Researcher: Which surface of the target does the binder cover?

Modeller: A mostly helical face of an Hpt domain-containing protein from a Calditrichota bacterium, with a hydrophobic patch bordered by charged side chains and a short acidic loop. The binder is a nanobody that makes contact mainly through CDR3. All structures and outcomes here are computed, so every effect on binding is a prediction rather than a measurement.

Researcher: These are the sequences, numbered sequentially along each chain rather than by an antibody scheme.

Target: MKNDVLNEAELRERLDNDMTLLAELAAIFREDYPPLLAKIGNAIARRDGPALQESAHTLKGAVANFYAPLAVAAAGKLEYSGKISDFSSAGEDYARLQSCIEQVQIALARLLAE

Starting nanobody: QVQLQESGGGLVQPGGSLRLSCAASGRTGSIDAMGWFRQAPGKGREFVASIRWSDGSTDYTDSVKGRFTISRDNAKNTMYLQMNNLKPEDTATYYCARLYELPGFRRYLAPSHWGQGTQVTVSS

A model of the two together, with the target as the first chain:
Amino acid sequence: MKNDVLNEAELRERLDNDMTLLAELAAIFREDYPPLLAKIGNAIARRDGPALQESAHTLKGAVANFYAPLAVAAAGKLEYSGKISDFSSAGEDYARLQSCIEQVQIALARLLAE
Amino acid sequence: QVQLQESGGGLVQPGGSLRLSCAASGRTGSIDAMGWFRQAPGKGREFVASIRWSDGSTDYTDSVKGRFTISRDNAKNTMYLQMNNLKPEDTATYYCARLYELPGFRRYLAPSHWGQGTQVTVSS
Repeated sequence: MKNDVLNEAELRERLDNDMTLLAELAAIFREDYPPLLAKIGNAIARRDGPALQESAHTLKGAVANFYAPLAVAAAGKLEYSGKISDFSSAGEDYARLQSCIEQVQIALARLLAE
Repeated sequence: QVQLQESGGGLVQPGGSLRLSCAASGRTGSIDAMGWFRQAPGKGREFVASIRWSDGSTDYTDSVKGRFTISRDNAKNTMYLQMNNLKPEDTATYYCARLYELPGFRRYLAPSHWGQGTQVTVSS
């Protein structure tokens, strides 16, 4: 598993190897991220910079809890696009963010199965 | 792992005071926050108070505001709950927990590493 998707060593250290807690956090994230992605998509469709900035910032924080630098960077790029109201690459960036989050989910599922 | 040990419970008359302690041991260097919860017989655990380890900021459930004060001693890795003006409805087993802060989640704090509990009984 690539550290860029999810840094397993840092995640385990933060949680003091509490795998029950990791399962709880993963379940919370699974519930929380689809509405956030929808907010981001809607903000892009409406070209709403402040809404994009706010929703992307929230998702960036959520994925940071898992030490997932690629997902953090992908959310951060959309956050910045919202801040400056530059939507020129937003569709492509949104697809990348969705892909990064899918990889985080795969990594979490693998950790929880071990 | 972090291990938590509560102490300080007891039997007290209404209007009385108690001070609970929660000593943390083991791997304590990355504690984000700690909190007190309580459980009356036949009920679930309810939040009482929390304190952020870095800056000491606090939060309380409404029913204890003005009567309970949470504090910490970082050098001893110990959290305290000063309970004043105790009422019969405060009767419960009190638990401390390590709290993980979850920026970006709707559920802001996640309790873990629960202590074994200490009994507080307020009766006339």

Mutations are always in the nanobody, and the starting design is the current lead. What does the first step, D32N, R106K and S112F, do?

Modeller: The nanobody's D32, in CDR1, forms a salt bridge with target R14. In CDR3, R106 forms one with the target's own D32, and S112 grazes target D18 and L21. The step ranks far worse, with no reliable pose. Losing the charge opposite R14 may matter, but the three effects cannot be separated.

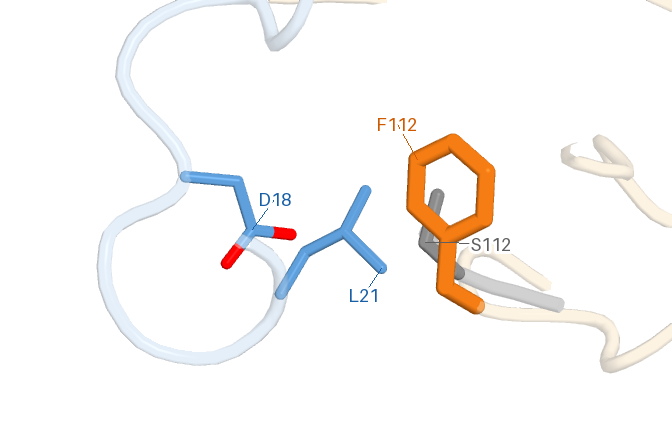
S112F near target D18 and L21, with the old side chain gray, the new one orange and target residues blue. Dashes in these pictures mark polar contacts in a single prediction; a bond that most other predictions lack is treated as absent in the text.

Researcher: What about R27N, G104W and R106N?

Modeller: R27, in CDR1, pairs with target E13 and D16, G104 lies lightly against T58 and A62, and R106 bridges to target D32. The ranking is essentially unchanged, so the lead stays. Both arginines' salt bridges go, but W104 packs against target L25, F29, D32, A62 and N65 and hydrogen-bonds to that aspartate. The new packing may offset the lost charge pairs.

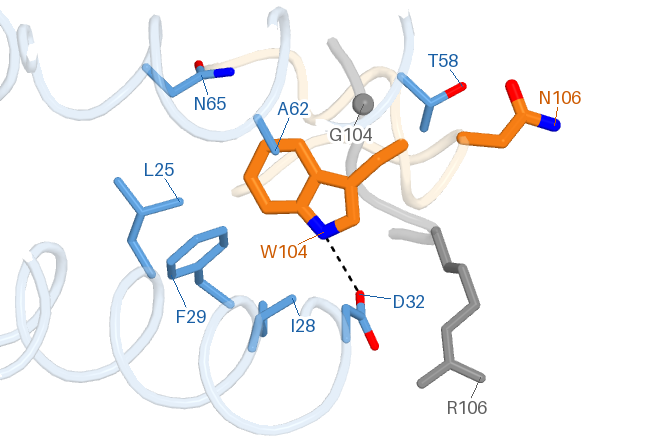
G104W and R106N with target L25, F29, D32, A62 and N65.

Researcher: And F105R with S112Y?

Modeller: F105 rests on the target's hydrophobic patch of L25, I28, F29, A62 and F66, while S112 is peripheral. The pair is predicted to diminish binding greatly, and no dependable pose emerges. Burying a charge among nonpolar groups is costly, which could explain it, though tyrosine may contribute.

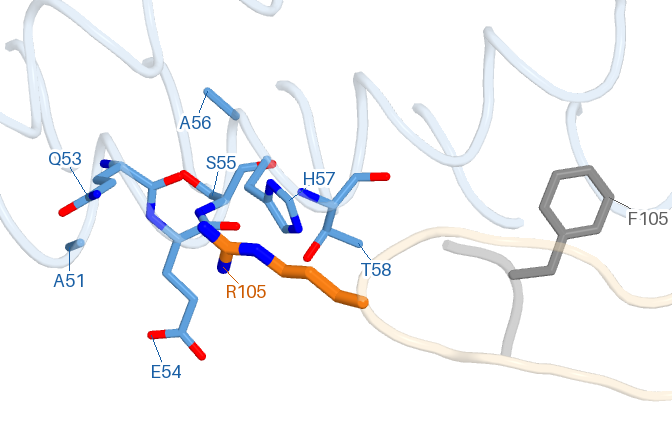
F105R, with the variant laid onto the earlier pose, near target Q53, E54, S55, H57 and T58.

Researcher: How do Y100H, L102W and S112K fare?

Modeller: In CDR3, Y100 packs against target L15 and L21 and hydrogen-bonds to the backbone of R14 and L15. L102 touches target L25, and S112 skims D18 and L21. This is a large predicted loss, with the binding mode unresolved. Histidine is shorter and more polar than tyrosine and may serve those leucines poorly.

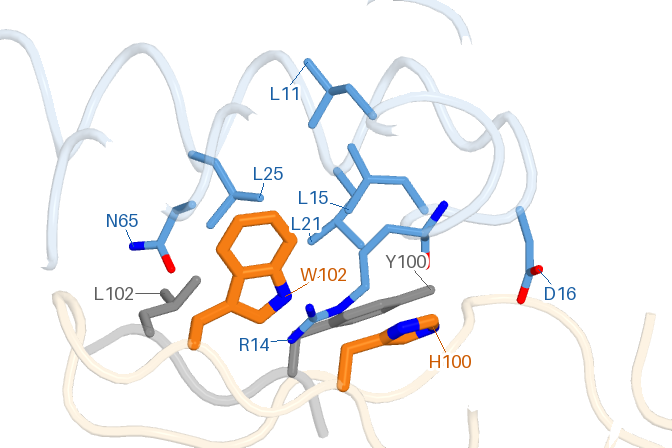
L102W and Y100H with target R14, L15, L21, L25 and N65.

Researcher: Suppose Y100H comes with L102T and F105W.

Modeller: Those positions cover the target's nonpolar stretch from L15 and L21 through L25 to F29. The combination is computed to be strongly unfavorable and has no trustworthy pose. Threonine offers less hydrophobic surface and tryptophan needs more room, so any of the three could be responsible.

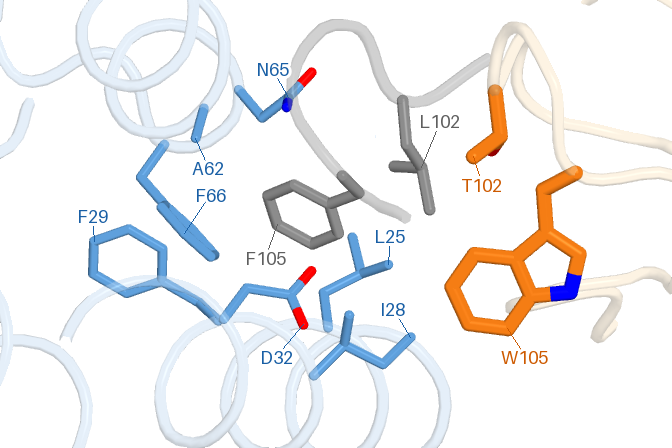
F105W and L102T, with the variant laid onto the earlier pose, near target L25, I28, F29 and A62.

Researcher: What happens with Y100K and P103E?

Modeller: Y100 covers target L15 and L21, and the backbone of P103 hydrogen-bonds to target N65. The variant is predicted to bind far more weakly, and its placement is uncertain. Lysine cannot reproduce a ring's flat packing surface, and removing proline may loosen CDR3.

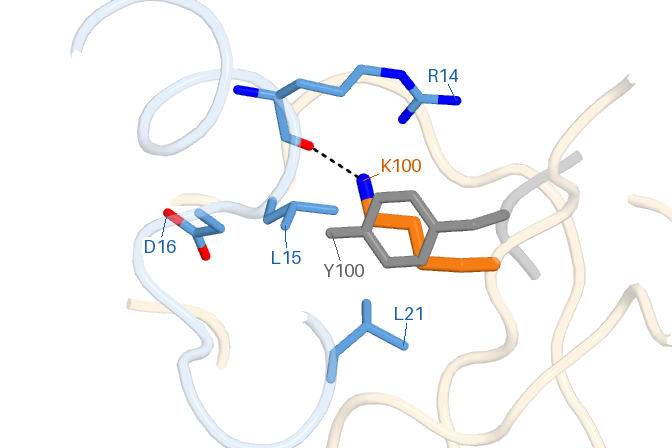
Y100K with target R14, L15, D16 and L21.

Researcher: And L102K with G104N?

Modeller: L102 leans on target L25, and G104 just reaches T58 and A62. This ranks far worse, without a credible pose. A charge beside L25 is a plausible cause. Glycine itself seems dispensable, since the variant with W104 held its ranking.

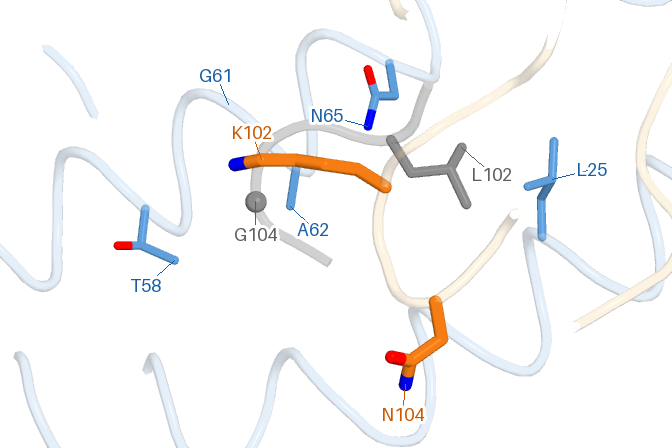
L102K and G104N with target L25, T58, G61, A62 and N65.

Researcher: What do D32E and R98Y do?

Modeller: The nanobody's D32 pairs with target R14, while R98, in CDR3, only brushes R14 and D16. Together they are predicted to boost binding, and this becomes the current lead. E32 keeps the salt bridge, and Y98 makes no lasting contact. Elsewhere, R27 gains a hydrogen bond to the target's R14 backbone and L109 packs on L21, while F105 trades target L25 and F66 for D32. Glutamate's longer reach may help, but neither mutation is isolated.

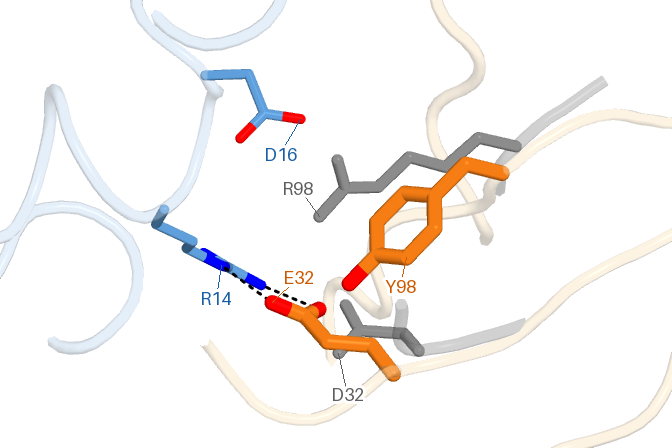
D32E and R98Y with target R14 and D16.

Researcher: From that lead, what about R27D, L102T and G104Y?

Modeller: R27 contacts the target's R14 backbone and pairs with D16. L102 meets target L25, and G104 skims T58, G61 and A62. The predicted loss is large, and no pose is convincing. Aspartate at 27 would face an acidic loop, so repulsion is possible, as is poorer packing by threonine.

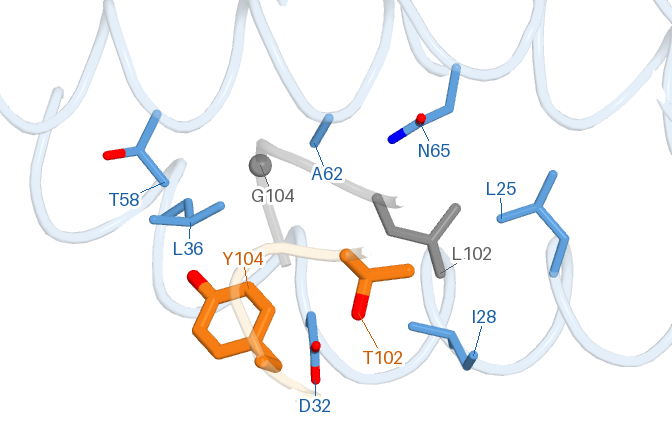
G104Y and L102T, with the variant laid onto the earlier pose, near target L25, I28, D32 and A62.

Researcher: How about L102V, F105L and R107F?

Modeller: L102 sits against target L25, F105 against I28, F29, D32 and A62, and R107 against I28. The step is computed to be highly unfavorable, leaving the pose undetermined. All three replacements are hydrophobic, so that property alone seems insufficient. Which one does the damage is unclear.

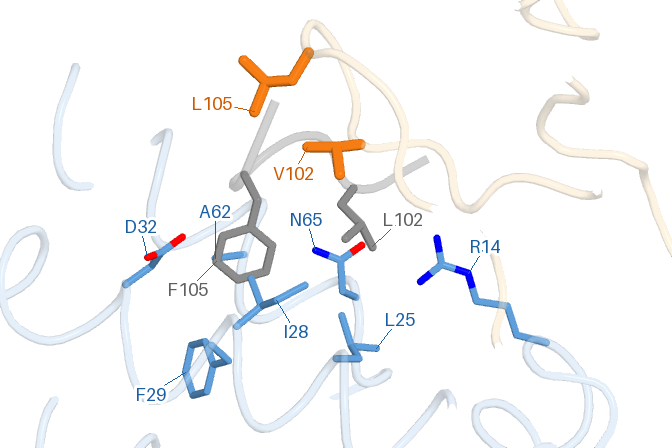
F105L and L102V, with the variant laid onto the earlier pose, near target L25, I28, F29 and A62.

Researcher: And Y98R, L102F and P111E?

Modeller: Y98 has no stable partner, L102 touches target L25, and P111, in CDR3, grazes D18 and L21. This is a predicted gain and becomes the current lead, with E32 retained. The restored R98 forms a salt bridge with target D16, F102 spans L25 and N65, and E111 stays marginal. The nanobody's L109 also reaches target I28, and S112 gains a backbone hydrogen bond to D18. The larger ring and the charge pair are both plausible contributors.

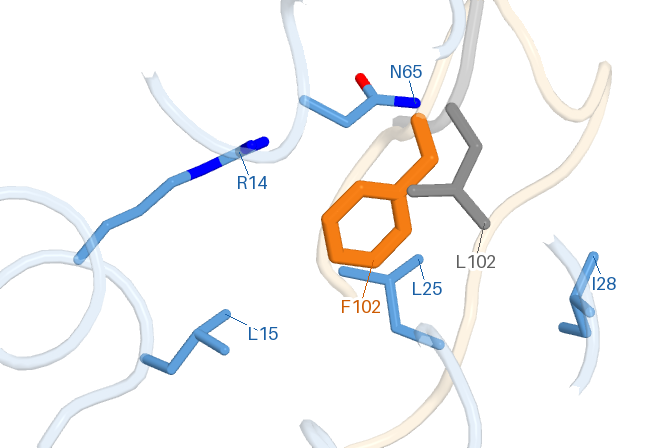
L102F with target R14, L15, L25, I28 and N65.

Researcher: What follows from F102S and F105Y?

Modeller: F102 covers target L25 and N65, and F105 now packs on L25, I28, F29, A62 and F66. The pair ranks worse. S102 hardly reaches the surface, and Y105 holds no consistent contact. Serine is probably too small, and tyrosine's hydroxyl may fit poorly in the nonpolar patch.

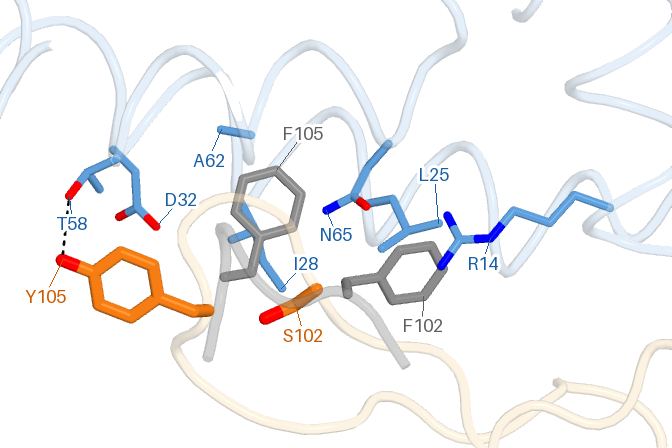
F105Y and F102S with target L25, I28, D32, A62 and N65.

Researcher: And A110T with S112N?

Modeller: A110, in CDR3, brushes target L21. S112 now hydrogen-bonds to target D18 through both backbone and side chain, and packs on T20. The mutations are predicted to diminish binding sharply. T110 remains marginal, while N112 keeps T20 but loses the bonds to D18. That suggests serine's short reach suits this loop, although threonine may share the blame.

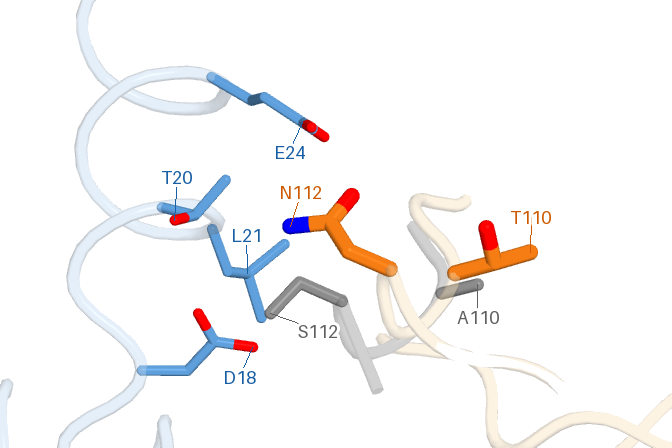
S112N and A110T with target D18, T20, L21 and E24.

Researcher: What about R27K, P103L and A110S?

Modeller: R27 pairs with target D16, P103 lightly touches N65, and A110 skims L21. The variant is predicted to bind much more weakly, and the pose shifts. K27 loses the salt bridge, and S110 only grazes target D18. L103 packs on target I28, D32 and A62, but F105 leaves L25, I28 and F29. The new leucine may compete with F105 for the same patch.

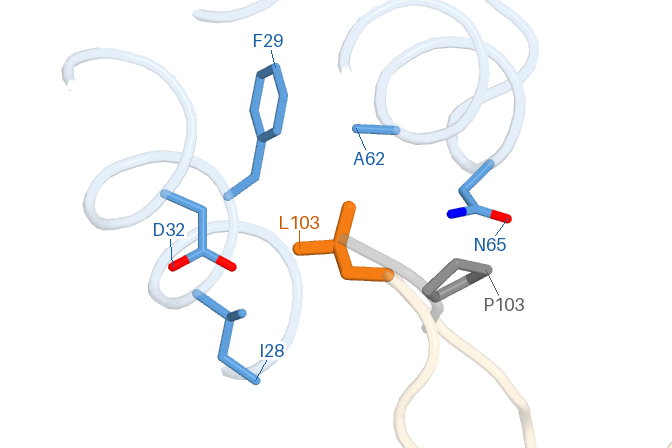
P103L, with the old binder laid onto the new pose, near target I28, F29, D32 and A62.

Researcher: How do Y100I, A110Y and S112K compare?

Modeller: Y100 lies on target L15 and L21, A110 is near L21, and S112 engages D18 and T20. They rank far worse, with no settled pose. Losing the tyrosine ring or serine's hydrogen bonding could account for it, as could crowding at 110.

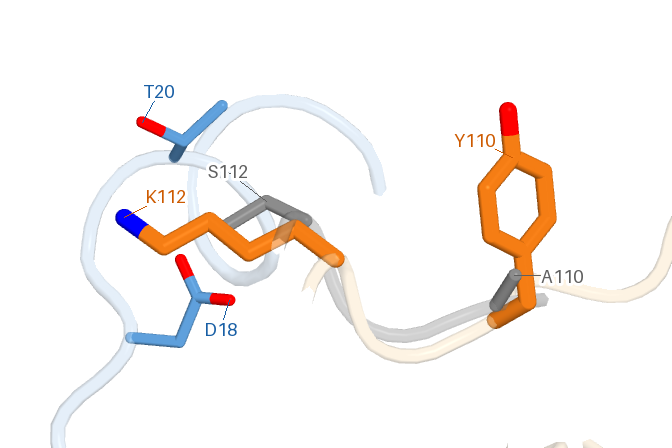
S112K and A110Y with target D18 and T20.

Researcher: And E32W with F102H?

Modeller: E32 pairs with target R14, and F102 packs on L25 and N65. The result is a large predicted loss and an unreliable pose. Tryptophan cannot form the salt bridge, and histidine puts a more polar ring beside leucine, so either may be costly.

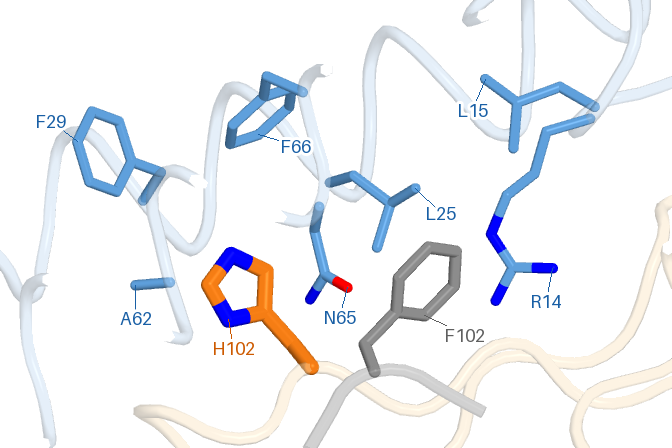
F102H with target R14, L15, L25 and N65.

Researcher: What do G29S and F105L do?

Modeller: G29, in CDR1, has no persistent contact, and F105 covers target L25, I28, F29, A62 and F66. The pair is computed to be favorable and becomes the current lead. S29 stays off the target, while L105 packs on I28, F29, D32 and A62. The contacts do not explain the gain well. Leucine may fit better alongside F102 than in the earlier variant with V102 and F107, or serine may steady CDR1.

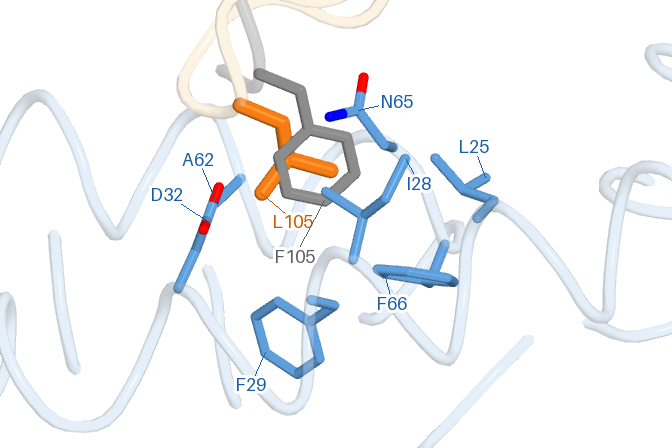
F105L with target L25, I28, F29, D32, A62 and F66.

Researcher: And F102L with E111S?

Modeller: F102 now reaches target R14, L15, L25 and N65, while E111 just brushes D18. This ranks worse. L102 keeps only L25 and N65, and S111 grazes L21. Despite some new contacts elsewhere, L109 loses target I28, and S112 loses its backbone bond to D18. The ring's broader coverage probably matters, though the change at 111 could too.

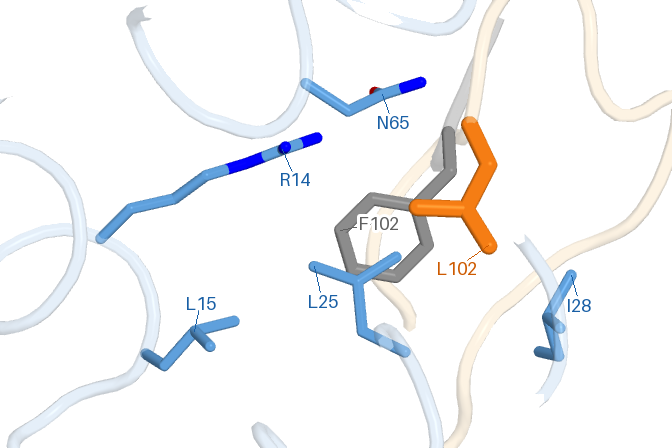
F102L with target R14, L15, L25, I28 and N65.

Researcher: Which design is best overall?

Modeller: The current lead, carrying G29S, D32E, L102F, F105L and P111E. It ranks far better than the start, and its predicted interface is confident.

Final nanobody: QVQLQESGGGLVQPGGSLRLSCAASGRTSSIEAMGWFRQAPGKGREFVASIRWSDGSTDYTDSVKGRFTISRDNAKNTMYLQMNNLKPEDTATYYCARLYEFPGLRRYLAESHWGQGTQVTVSS

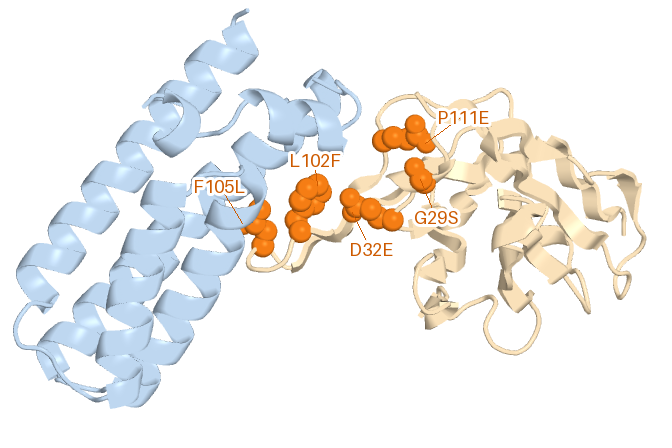
The whole final complex, with the target pale blue, the binder pale orange and side chains that differ from the start as orange spheres.

Researcher: So what does this target want from a binder?

Modeller: The predictions favor a hydrophobic CDR3 surface with matching polar groups around it. Y100 covers target L15 and L21, F102 spans R14, L15, L25 and N65, L105 meets I28, F29 and A62, and L109 lies along L21 to I28. At the rim, they favor an acid at nanobody position 32 for target R14, arginines at 27 and 98 for E13 and D16, and serine at 112 for D18. Proline at 103 may help hold the loop's shape.

They disfavor charged or polar replacements at 102 and 105, replacing Y100, enlarging 112, and losing the acid opposite R14. Because every step combines mutations, each of these preferences is an inference.